# Reading a Mixed Surface: Greasy Patches, Charges and a Three-Helix Binder

How does a small helical protein hold a surface where greasy side chains sit beside charges of both signs? Nonpolar patches reward close, water-excluding contact, while each charge wants an opposite partner and penalizes a like one. A side chain that suits one spot may fail a few ångströms away.

The target is a Mur ligase C-terminal domain-containing protein from an uncultured bacterium. Mur ligases help build the precursors of the bacterial cell wall. Structures and outcomes alike are computed: each effect is a model's judgment of the interface, and no experiment has confirmed it.

Target sequence: MAAIGAVFAWGLSPLEIKKALPQLKGVAHRLEFVREFKGVKYYNDTAATIPDAAISALGSFEKSIVLIAGGSDKNLDFSAFASQICDKANHLILLKGDATNKLLDKIRKCGEESFVNSIEVVDSMESAVLAAKKIAEVNSVVLLSPGAASFGLFANEFDRGDKFRDAVKKLK

Starting binder sequence: QNVYRYDLNDPEDRRRAEIYMHERHIIIQELYEENADNPEIRRQLIELQAELDEKYRKFDGRPFDYEEVERFFAEKLEEILAQ

Co-folded model of the target and the binder:
């Protein structure tokens, strides 16, 4: 779309313009840098409630990645996300849920045995962040990009993101 | 063009609808973050996202109507932001 001012002349609201801009750039994602702690950078991508969004976020980094993913399933296809996890994630922490079960089934088919055996399934964001802190190396990234719905463990994806941010900010 | 003919059993049509809904979710997420000091607007944004998720779920087994969802989204956001 054209500049915001010109779009008003065409009868589109500022909200309609804001909605259209991400579509022009492909699959949108919103990565929030939360904190660097002991040489590890923590990113919050809680809005990644579908696999394609998490694939996009995972591809944004060239460094070693500790991925926090999984959760609840809205009858989504996790095949591509599982493949990208096997290809790009150095460590994986999974939030308990039925999307996690689907992801694990797919990852067991593509992941090396040591990677698969190291996967940790957790039932809270606090546990996920603590597990990530324990295994993350200096100059690596901890990325929350679930690729799945939040119901089950969280009230919503905003709650999921708030809990990640709080847990990261409390790291000592 | 075929936006009114989405068949949730067709993987490509499902993927396109999921991306469309996700883009609405990104807009809501931005507004949520921008309104940290307004709990009532935040509460209404959370509810709007829940309503969109429910509308998406109700399209299971019938063509996804992008125009219906866009109209609902735009009208609800105008109500929220007009407060």

In the starting model, binder helix 1 supplies most of the contacts. Its Arg15 pairs with target Asp52, its Glu30 and Glu33 with target Arg30, and its Ile28, Gln29 and Tyr32 lie against target Phe158. Helix 2 adds Ile46 and Gln49, also against Phe158, and Asp53, near target Lys74. Each mutant below is compared with the working design, the best found so far.

## 1. Glu33 to Lys, Asp53 to His, Phe73 to His

In the binder, Glu33 forms a salt bridge with target Arg30 but sits near target Glu32. Asp53 pairs with target Lys74, close to target Glu157. Phe73, on helix 3, has no steady target contact. Does this triple mutant represent an improvement in binding to the target?

Result: No, a large predicted regression, so the working design stays as it is. The model finds no reliable placement, which leaves no new contacts to read. One likely factor is charge, since Lys33 would face Arg30 with the same sign. The three changes cannot be separated.

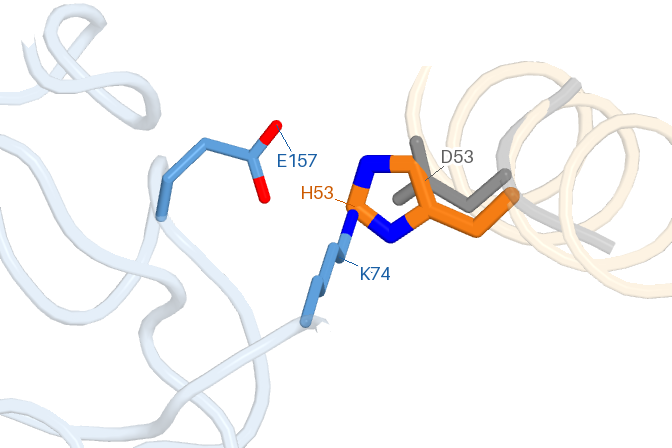
Binder Asp53 to His near target Lys74 and Glu157, with the old side chain gray, the new one orange and the target's residues blue, laid onto the earlier design's pose. Throughout, dashed lines are the polar contacts of just the one model drawn; the text follows the consensus of the predictions, so the two can differ.

## 2. Tyr32 to Gln, Glu33 to Ala, Asp53 to Glu

Binder Tyr32 packs against target Phe158 and hydrogen-bonds to target Asp162. Glu33 and Asp53 hold the salt bridges described above. Say what this mutant does to the interaction with the target.

Result: It is predicted to loosen the interaction greatly, and the working design is unchanged. Again the binder has no dependable pose. Gln32 lacks the aromatic ring that met Phe158, and Ala33 has no charge to offer Arg30. Either loss may matter, though Asp53 to Glu keeps its charge and its share is unknown.

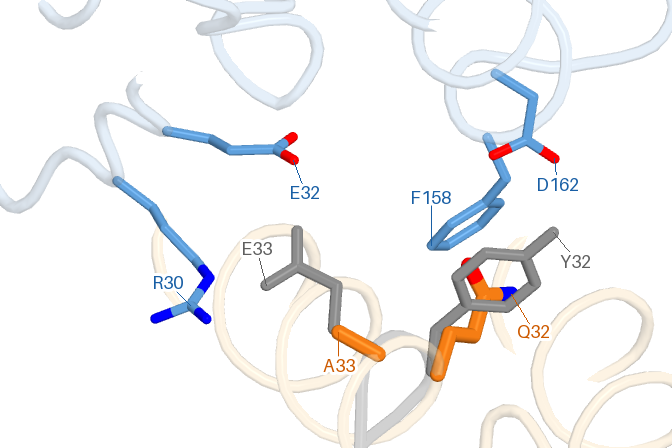
Binder Tyr32 to Gln and Glu33 to Ala, with target Arg30, Glu32, Phe158 and Asp162, laid onto the earlier design's pose.

## 3. Ile46 to Val, Ala74 to Val

Binder Ile46, on helix 2, packs against target Phe158. Ala74, on helix 3, only grazes target Leu15. Where does this mutant land relative to the working design?

Result: Above it, by the model's prediction, so both changes carry forward. Val46 keeps the Phe158 contact, while Val74 has no steady contact. Elsewhere, binder Ile26 now packs on target Arg30 and Tyr32 on Asp162. A slightly smaller nonpolar side chain evidently still suits Phe158, but the contacts do not show which change helps.

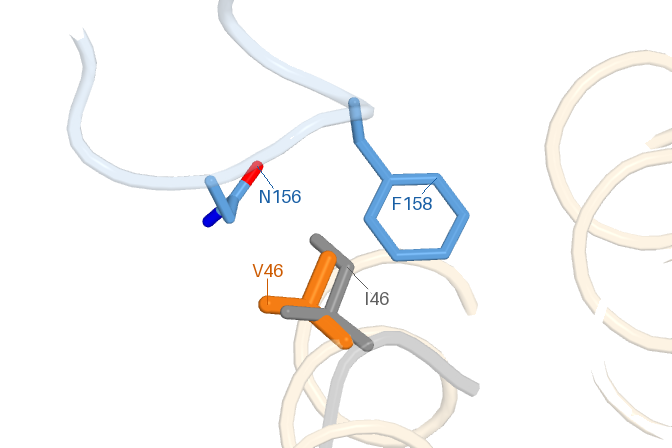
Binder Ile46 to Val, with target Asn156 and Phe158.

## 4. Gln49 to Tyr, Glu70 to Lys, Arg71 to Ile

Binder Gln49 packs against target Phe158. Glu70 and Arg71, on helix 3, have no steady target contact. How does this mutant affect how well the binder recognizes the target?

Result: Recognition is predicted to suffer badly, and the changes are dropped. Tyr49 keeps Phe158 and gains packing and a hydrogen bond with target Glu157. Lys70 comes only lightly near Gly11 and Leu12. But the pose shifts, and binder His25 loses its contacts with Ala47 and Glu157. The new Tyr contacts may simply cost more than they bring.

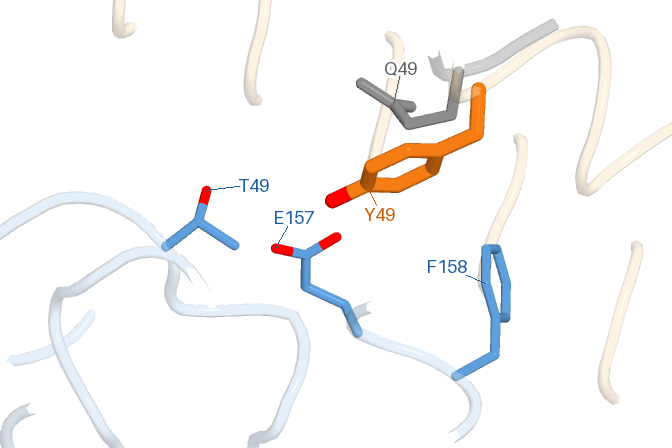
Binder Gln49 to Tyr, with target Thr49, Glu157 and Phe158.

## 5. Glu23 to Asn, Arg42 to Ile

Binder Glu23, on helix 1, makes no steady target contact. Arg42, on helix 2, comes only lightly near target Asp162. Is the binding of the binder to the target lower or higher after these changes?

Result: Much lower, as predicted, so the working design stands. No trustworthy pose emerges. Ile42 gives up a positive charge near Asp162, but so slight a contact hardly explains so large a drop.

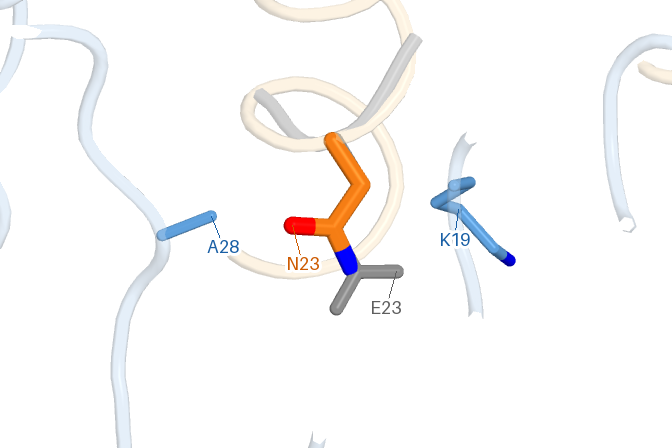
Binder Glu23 to Asn, with target Lys19 and Ala28, laid onto the earlier design's pose.

## 6. Glu18 to Lys, Glu30 to Ala, Glu33 to Gln

Binder Glu18 lightly touches target Ile50 and Leu76. Glu30 forms a salt bridge with target Lys18 and packs on target Arg30, which also pairs with binder Glu33. Identify the impact of this mutant on the binding strength of the binder.

Result: Predicted binding strength decreases sharply, and nothing is carried forward. The model cannot place the mutant with confidence. All three changes remove negative charge from a helix facing target Arg30 and Lys18, a plausible shared cause, though none is tested alone.

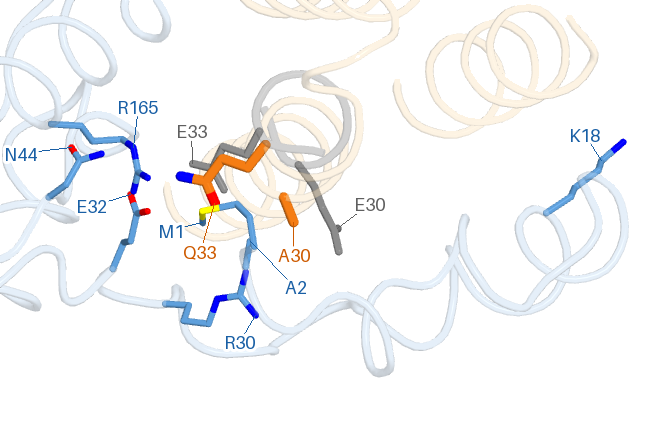
Binder Glu30 to Ala and Glu33 to Gln, with target Met1, Ala2, Lys18, Arg30, Glu32, Asn44 and Arg165.

## 7. His25 to Arg, Val74 to Leu, Glu78 to Ala

Binder His25 packs on target Ala47, Thr49 and Glu157, and hydrogen-bonds to Glu157. Val74 and Glu78, on helix 3, have no steady target contact. Does this mutant represent an improvement in binding to the target?

Result: Yes, a predicted improvement, and all three changes join the working design. Arg25 keeps Ala47 and Thr49, adds a hydrogen bond to Thr49 and forms a salt bridge with Glu157, despite lying near target Lys74. That opposite-charge pairing probably helps. The pose also shifts, and Leu74 and Ala78 still lack steady contacts, so their contributions stay open.

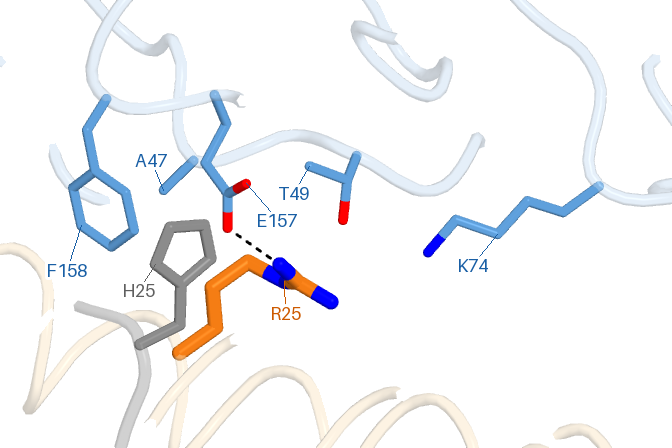
Binder His25 to Arg, with target Ala47, Thr49, Lys74, Glu157 and Phe158.

## 8. Ile26 to Gln, Leu74 to Val

Binder Ile26 packs on target His29 and Arg30. Leu74 has no steady target contact. Say what this mutant does to the interaction with the target.

Result: It is predicted to loosen it, so the working design keeps Ile26 and Leu74. Gln26 only brushes His29, Asp45 and Ala47. Val74 does pack on Pro14, Ile17 and Lys18, and binder Glu30, Glu34 and Glu75 gain contacts, but His22 loses its hydrogen bond to the backbone of Ala28. Swapping a nonpolar side chain for a polar one at position 26 may outweigh the gains.

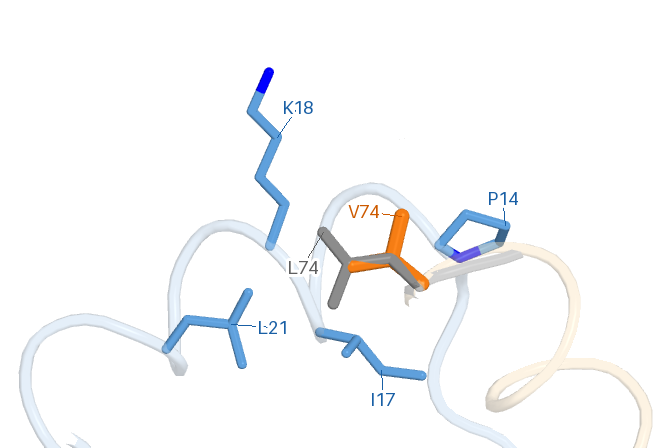
Binder Leu74 to Val, with target Pro14, Ile17, Lys18 and Leu21, the old binder laid onto the new pose.

## 9. Arg15 to Leu, Ile26 to Met

Binder Arg15 forms a salt bridge with target Asp52. Ile26 packs on target His29 and Arg30. Where does this mutant land relative to the working design?

Result: Far below it, the model predicts, and both changes are set aside. No pose is firm enough to read. Leu15 cannot pair with Asp52, a likely loss, but the part played by Met26 is unresolved.

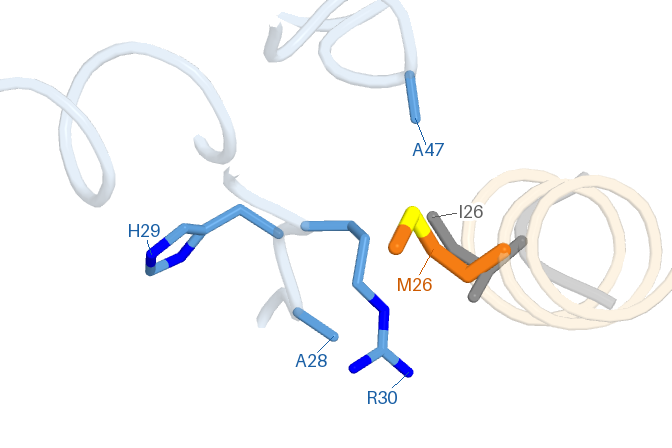
Binder Ile26 to Met, with target Ala28, His29, Arg30 and Ala47.

## 10. Gln29 to Val

Binder Gln29 packs on target Ala47 and Phe158. How does this single change affect how well the binder recognizes the target?

Result: Recognition is predicted to improve, and Val29 enters the working design. It touches the same two residues. Elsewhere, binder Glu18 gains a salt bridge with target Lys74 and packing on Leu76, while Glu33 packs on Glu32. A compact nonpolar side chain plausibly suits Ala47 and Phe158 better than a polar one.

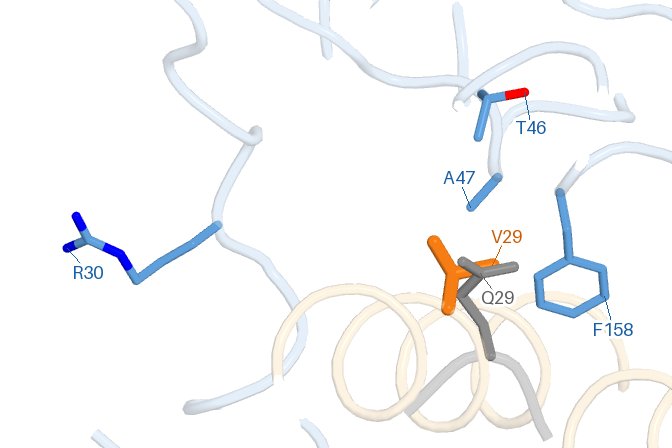
Binder Gln29 to Val, with target Arg30, Thr46, Ala47 and Phe158.

## 11. Val29 to Leu

Binder Val29 packs on target Ala47 and Phe158. Is the binding of the binder to the target lower or higher after this change?

Result: Lower, as predicted, so Val29 stays. Leu29 keeps both contacts and adds Thr46, but binder Glu18 loses its salt bridge with Lys74 and its packing on Leu76. Since both side chains are nonpolar, the extra size is the likelier problem.

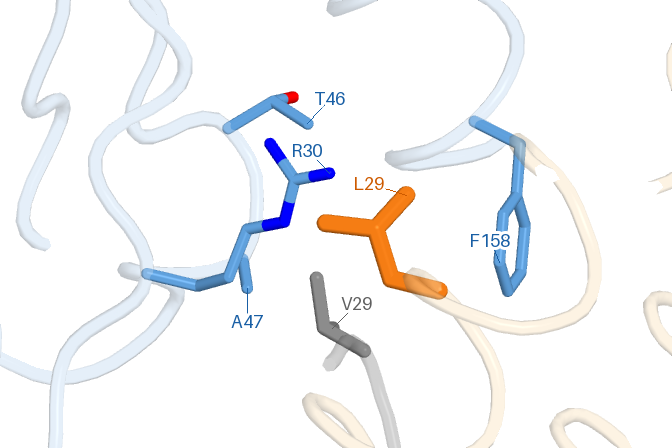
Binder Val29 to Leu, with target Arg30, Thr46, Ala47 and Phe158.

## 12. Glu18 to Leu, Gln49 to Arg

Binder Glu18 packs on target Ile50 and Leu76 and pairs with Lys74. Gln49 packs on target Phe158. Identify the impact of this mutant on the binding strength of the binder.

Result: Predicted binding strength falls steeply, and the working design is kept. The modelled placement is too uncertain to show new contacts. Leu18 has no charge to pair with Lys74, which may contribute, but Arg49 could be equally responsible.

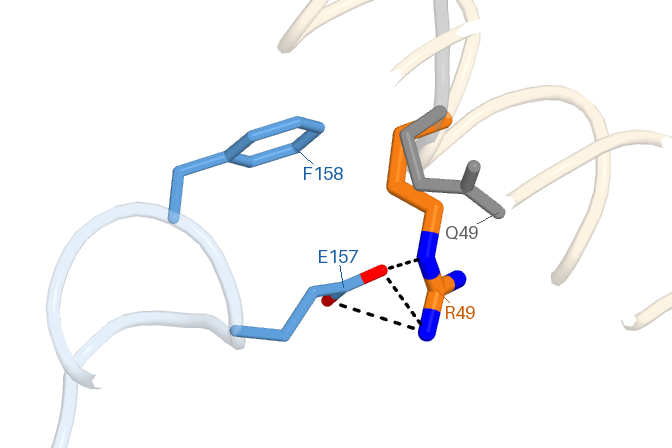
Binder Gln49 to Arg, with target Glu157 and Phe158.

## 13. Arg15 to Tyr

Binder Arg15 forms a salt bridge with target Asp52. Does this single change represent an improvement in binding to the target?

Result: No, a predicted regression, so Arg15 remains. Tyr15 still packs on Asp52 and hydrogen-bonds to it, but the pose shifts and binder Glu18 loses its contacts with Lys74 and Leu76. A neutral side chain probably answers Asp52 less well than a positive one.

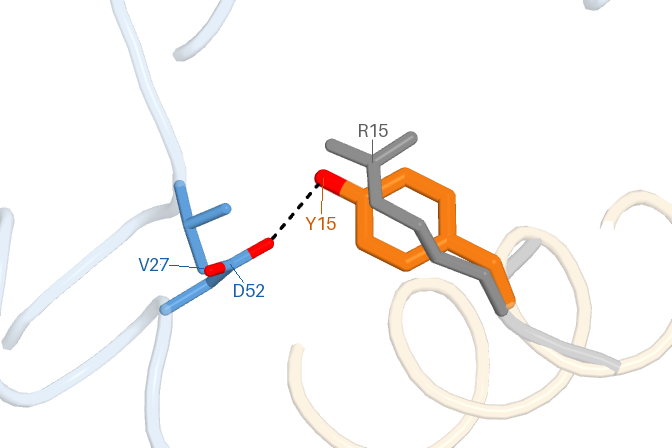
Binder Arg15 to Tyr, with target Val27 and Asp52, the old binder laid onto the new pose.

## 14. Tyr32 to Arg

Binder Tyr32 packs on target Phe158 and Asp162 and hydrogen-bonds to Asp162. Say what this single change does to the interaction with the target.

Result: It is predicted to loosen it severely, and Tyr32 stays. The model offers no secure pose. Arg32 could in principle attract Asp162, so the lost aromatic ring beside Phe158 is the more likely cause.

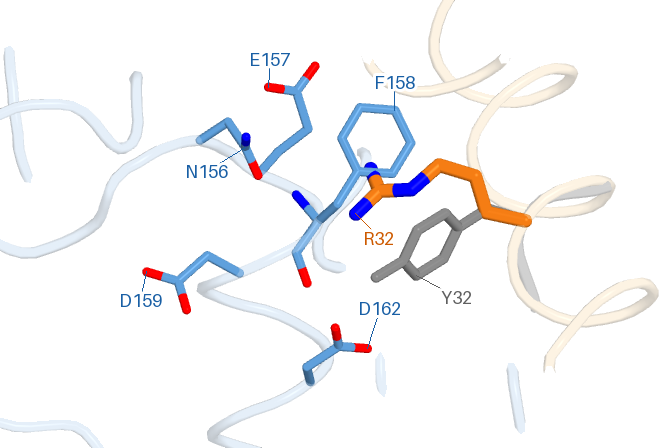
Binder Tyr32 to Arg, with target Asn156, Glu157, Phe158, Asp159 and Asp162, laid onto the earlier design's pose.

## 15. Glu33 to Ala, Glu70 to Phe

Binder Glu33 now pairs with target Arg165 while packing on like-charged Glu32. Glu70 barely reaches target Leu21. Where does this mutant land relative to the working design?

Result: Below it, by prediction, so neither change is kept. Phe70 packs on Val7, Trp10 and Leu24, and binder Leu74 gains Val7 and Leu12. Yet Ala33 only skims Glu32 and Arg165, the pose shifts, and Glu18 loses its salt bridge with Lys74. Lost charge pairing may outweigh the added greasy contact.

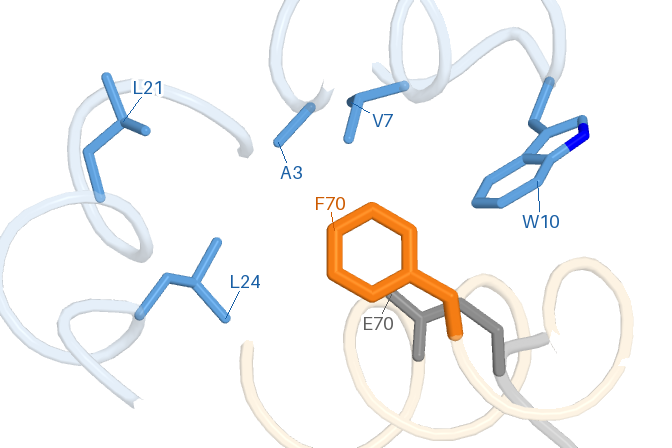
Binder Glu70 to Phe, with target Ala3, Val7, Trp10, Leu21 and Leu24.

## 16. Ile26 to Val, Leu74 to Ile

Binder Ile26 packs on target Ala28, and Leu74 on target Ile17. How does this mutant affect how well the binder recognizes the target?

Result: Recognition is predicted to improve, and both changes carry forward. Val26 packs on Arg30, and Ile74 reaches Pro14, Ile17, Lys18 and Leu21. Binder Ile27, Phe73 and Ile80 also gain contacts with Phe8, Leu21 and Trp10, respectively. Broader nonpolar contact along helix 3 is a reasonable explanation, though the two changes are not separated.

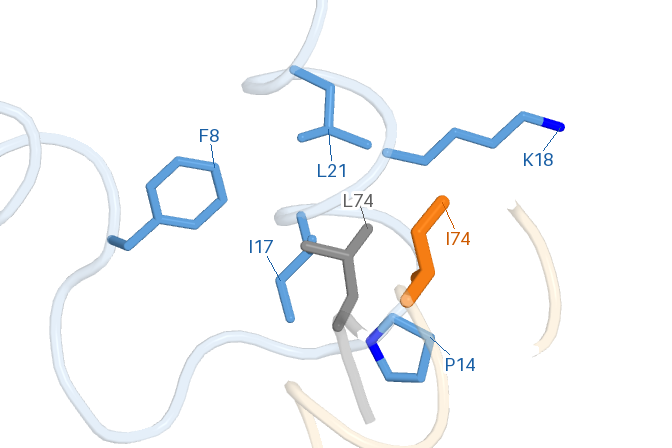
Binder Leu74 to Ile, with target Phe8, Pro14, Ile17, Lys18 and Leu21.

## The final design

This last mutant is the overall best, predicted to be far better than the starting design. It carries Arg25, Val26, Val29, Val46, Ile74 and Ala78.

Final binder sequence: QNVYRYDLNDPEDRRRAEIYMHERRVIIVELYEENADNPEIRRQLVELQAELDEKYRKFDGRPFDYEEVERFFIEKLAEILAQ

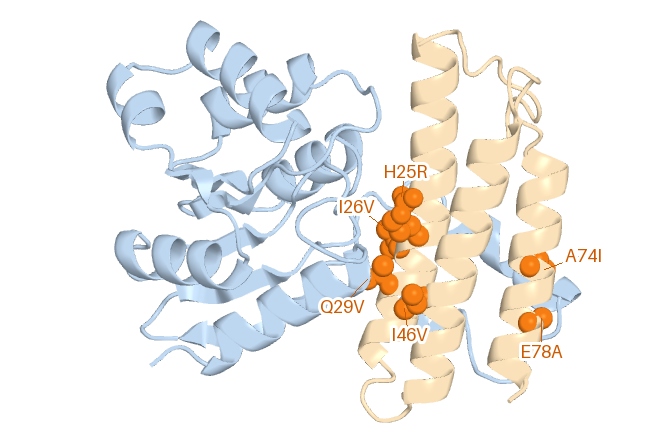
The whole final complex, with the target pale blue, the binder pale orange and the side chains that differ from the start shown as orange spheres.

## What this target wants from a binder

The predictions favor a helix 1 that matches charge to charge. Position 15 wants a positive side chain for target Asp52: Tyr alone does worse, and Leu fails in company. Position 25 appears to suit Arg, facing Glu157, although that change arrived with others. Glu at 18, 30 and 33 is best kept near Lys74, Arg30 and Arg165, as every mutant that replaces one of them does worse, always alongside other changes.

Around target Phe158, they favor Tyr at 32, where Arg alone is strongly disfavored, and Val at 29, where both Gln and Leu rank lower. Val at 46 is compatible with this patch. Gln49 is better left alone, since Tyr and Arg both come with large losses, again in company.

Position 26 appears to want a compact nonpolar side chain, with Val in the best design and Gln and Met in poorer ones. Helix 3 should present a nonpolar face to Phe8, Trp10, Pro14, Ile17 and Leu21, with Ile at 74 the best seen there, though never tested alone.

What to avoid is a contact bought at the expense of its neighbors. Tyr49, Leu29 and Phe70 all gain local contacts, yet their mutants lose others and rank lower.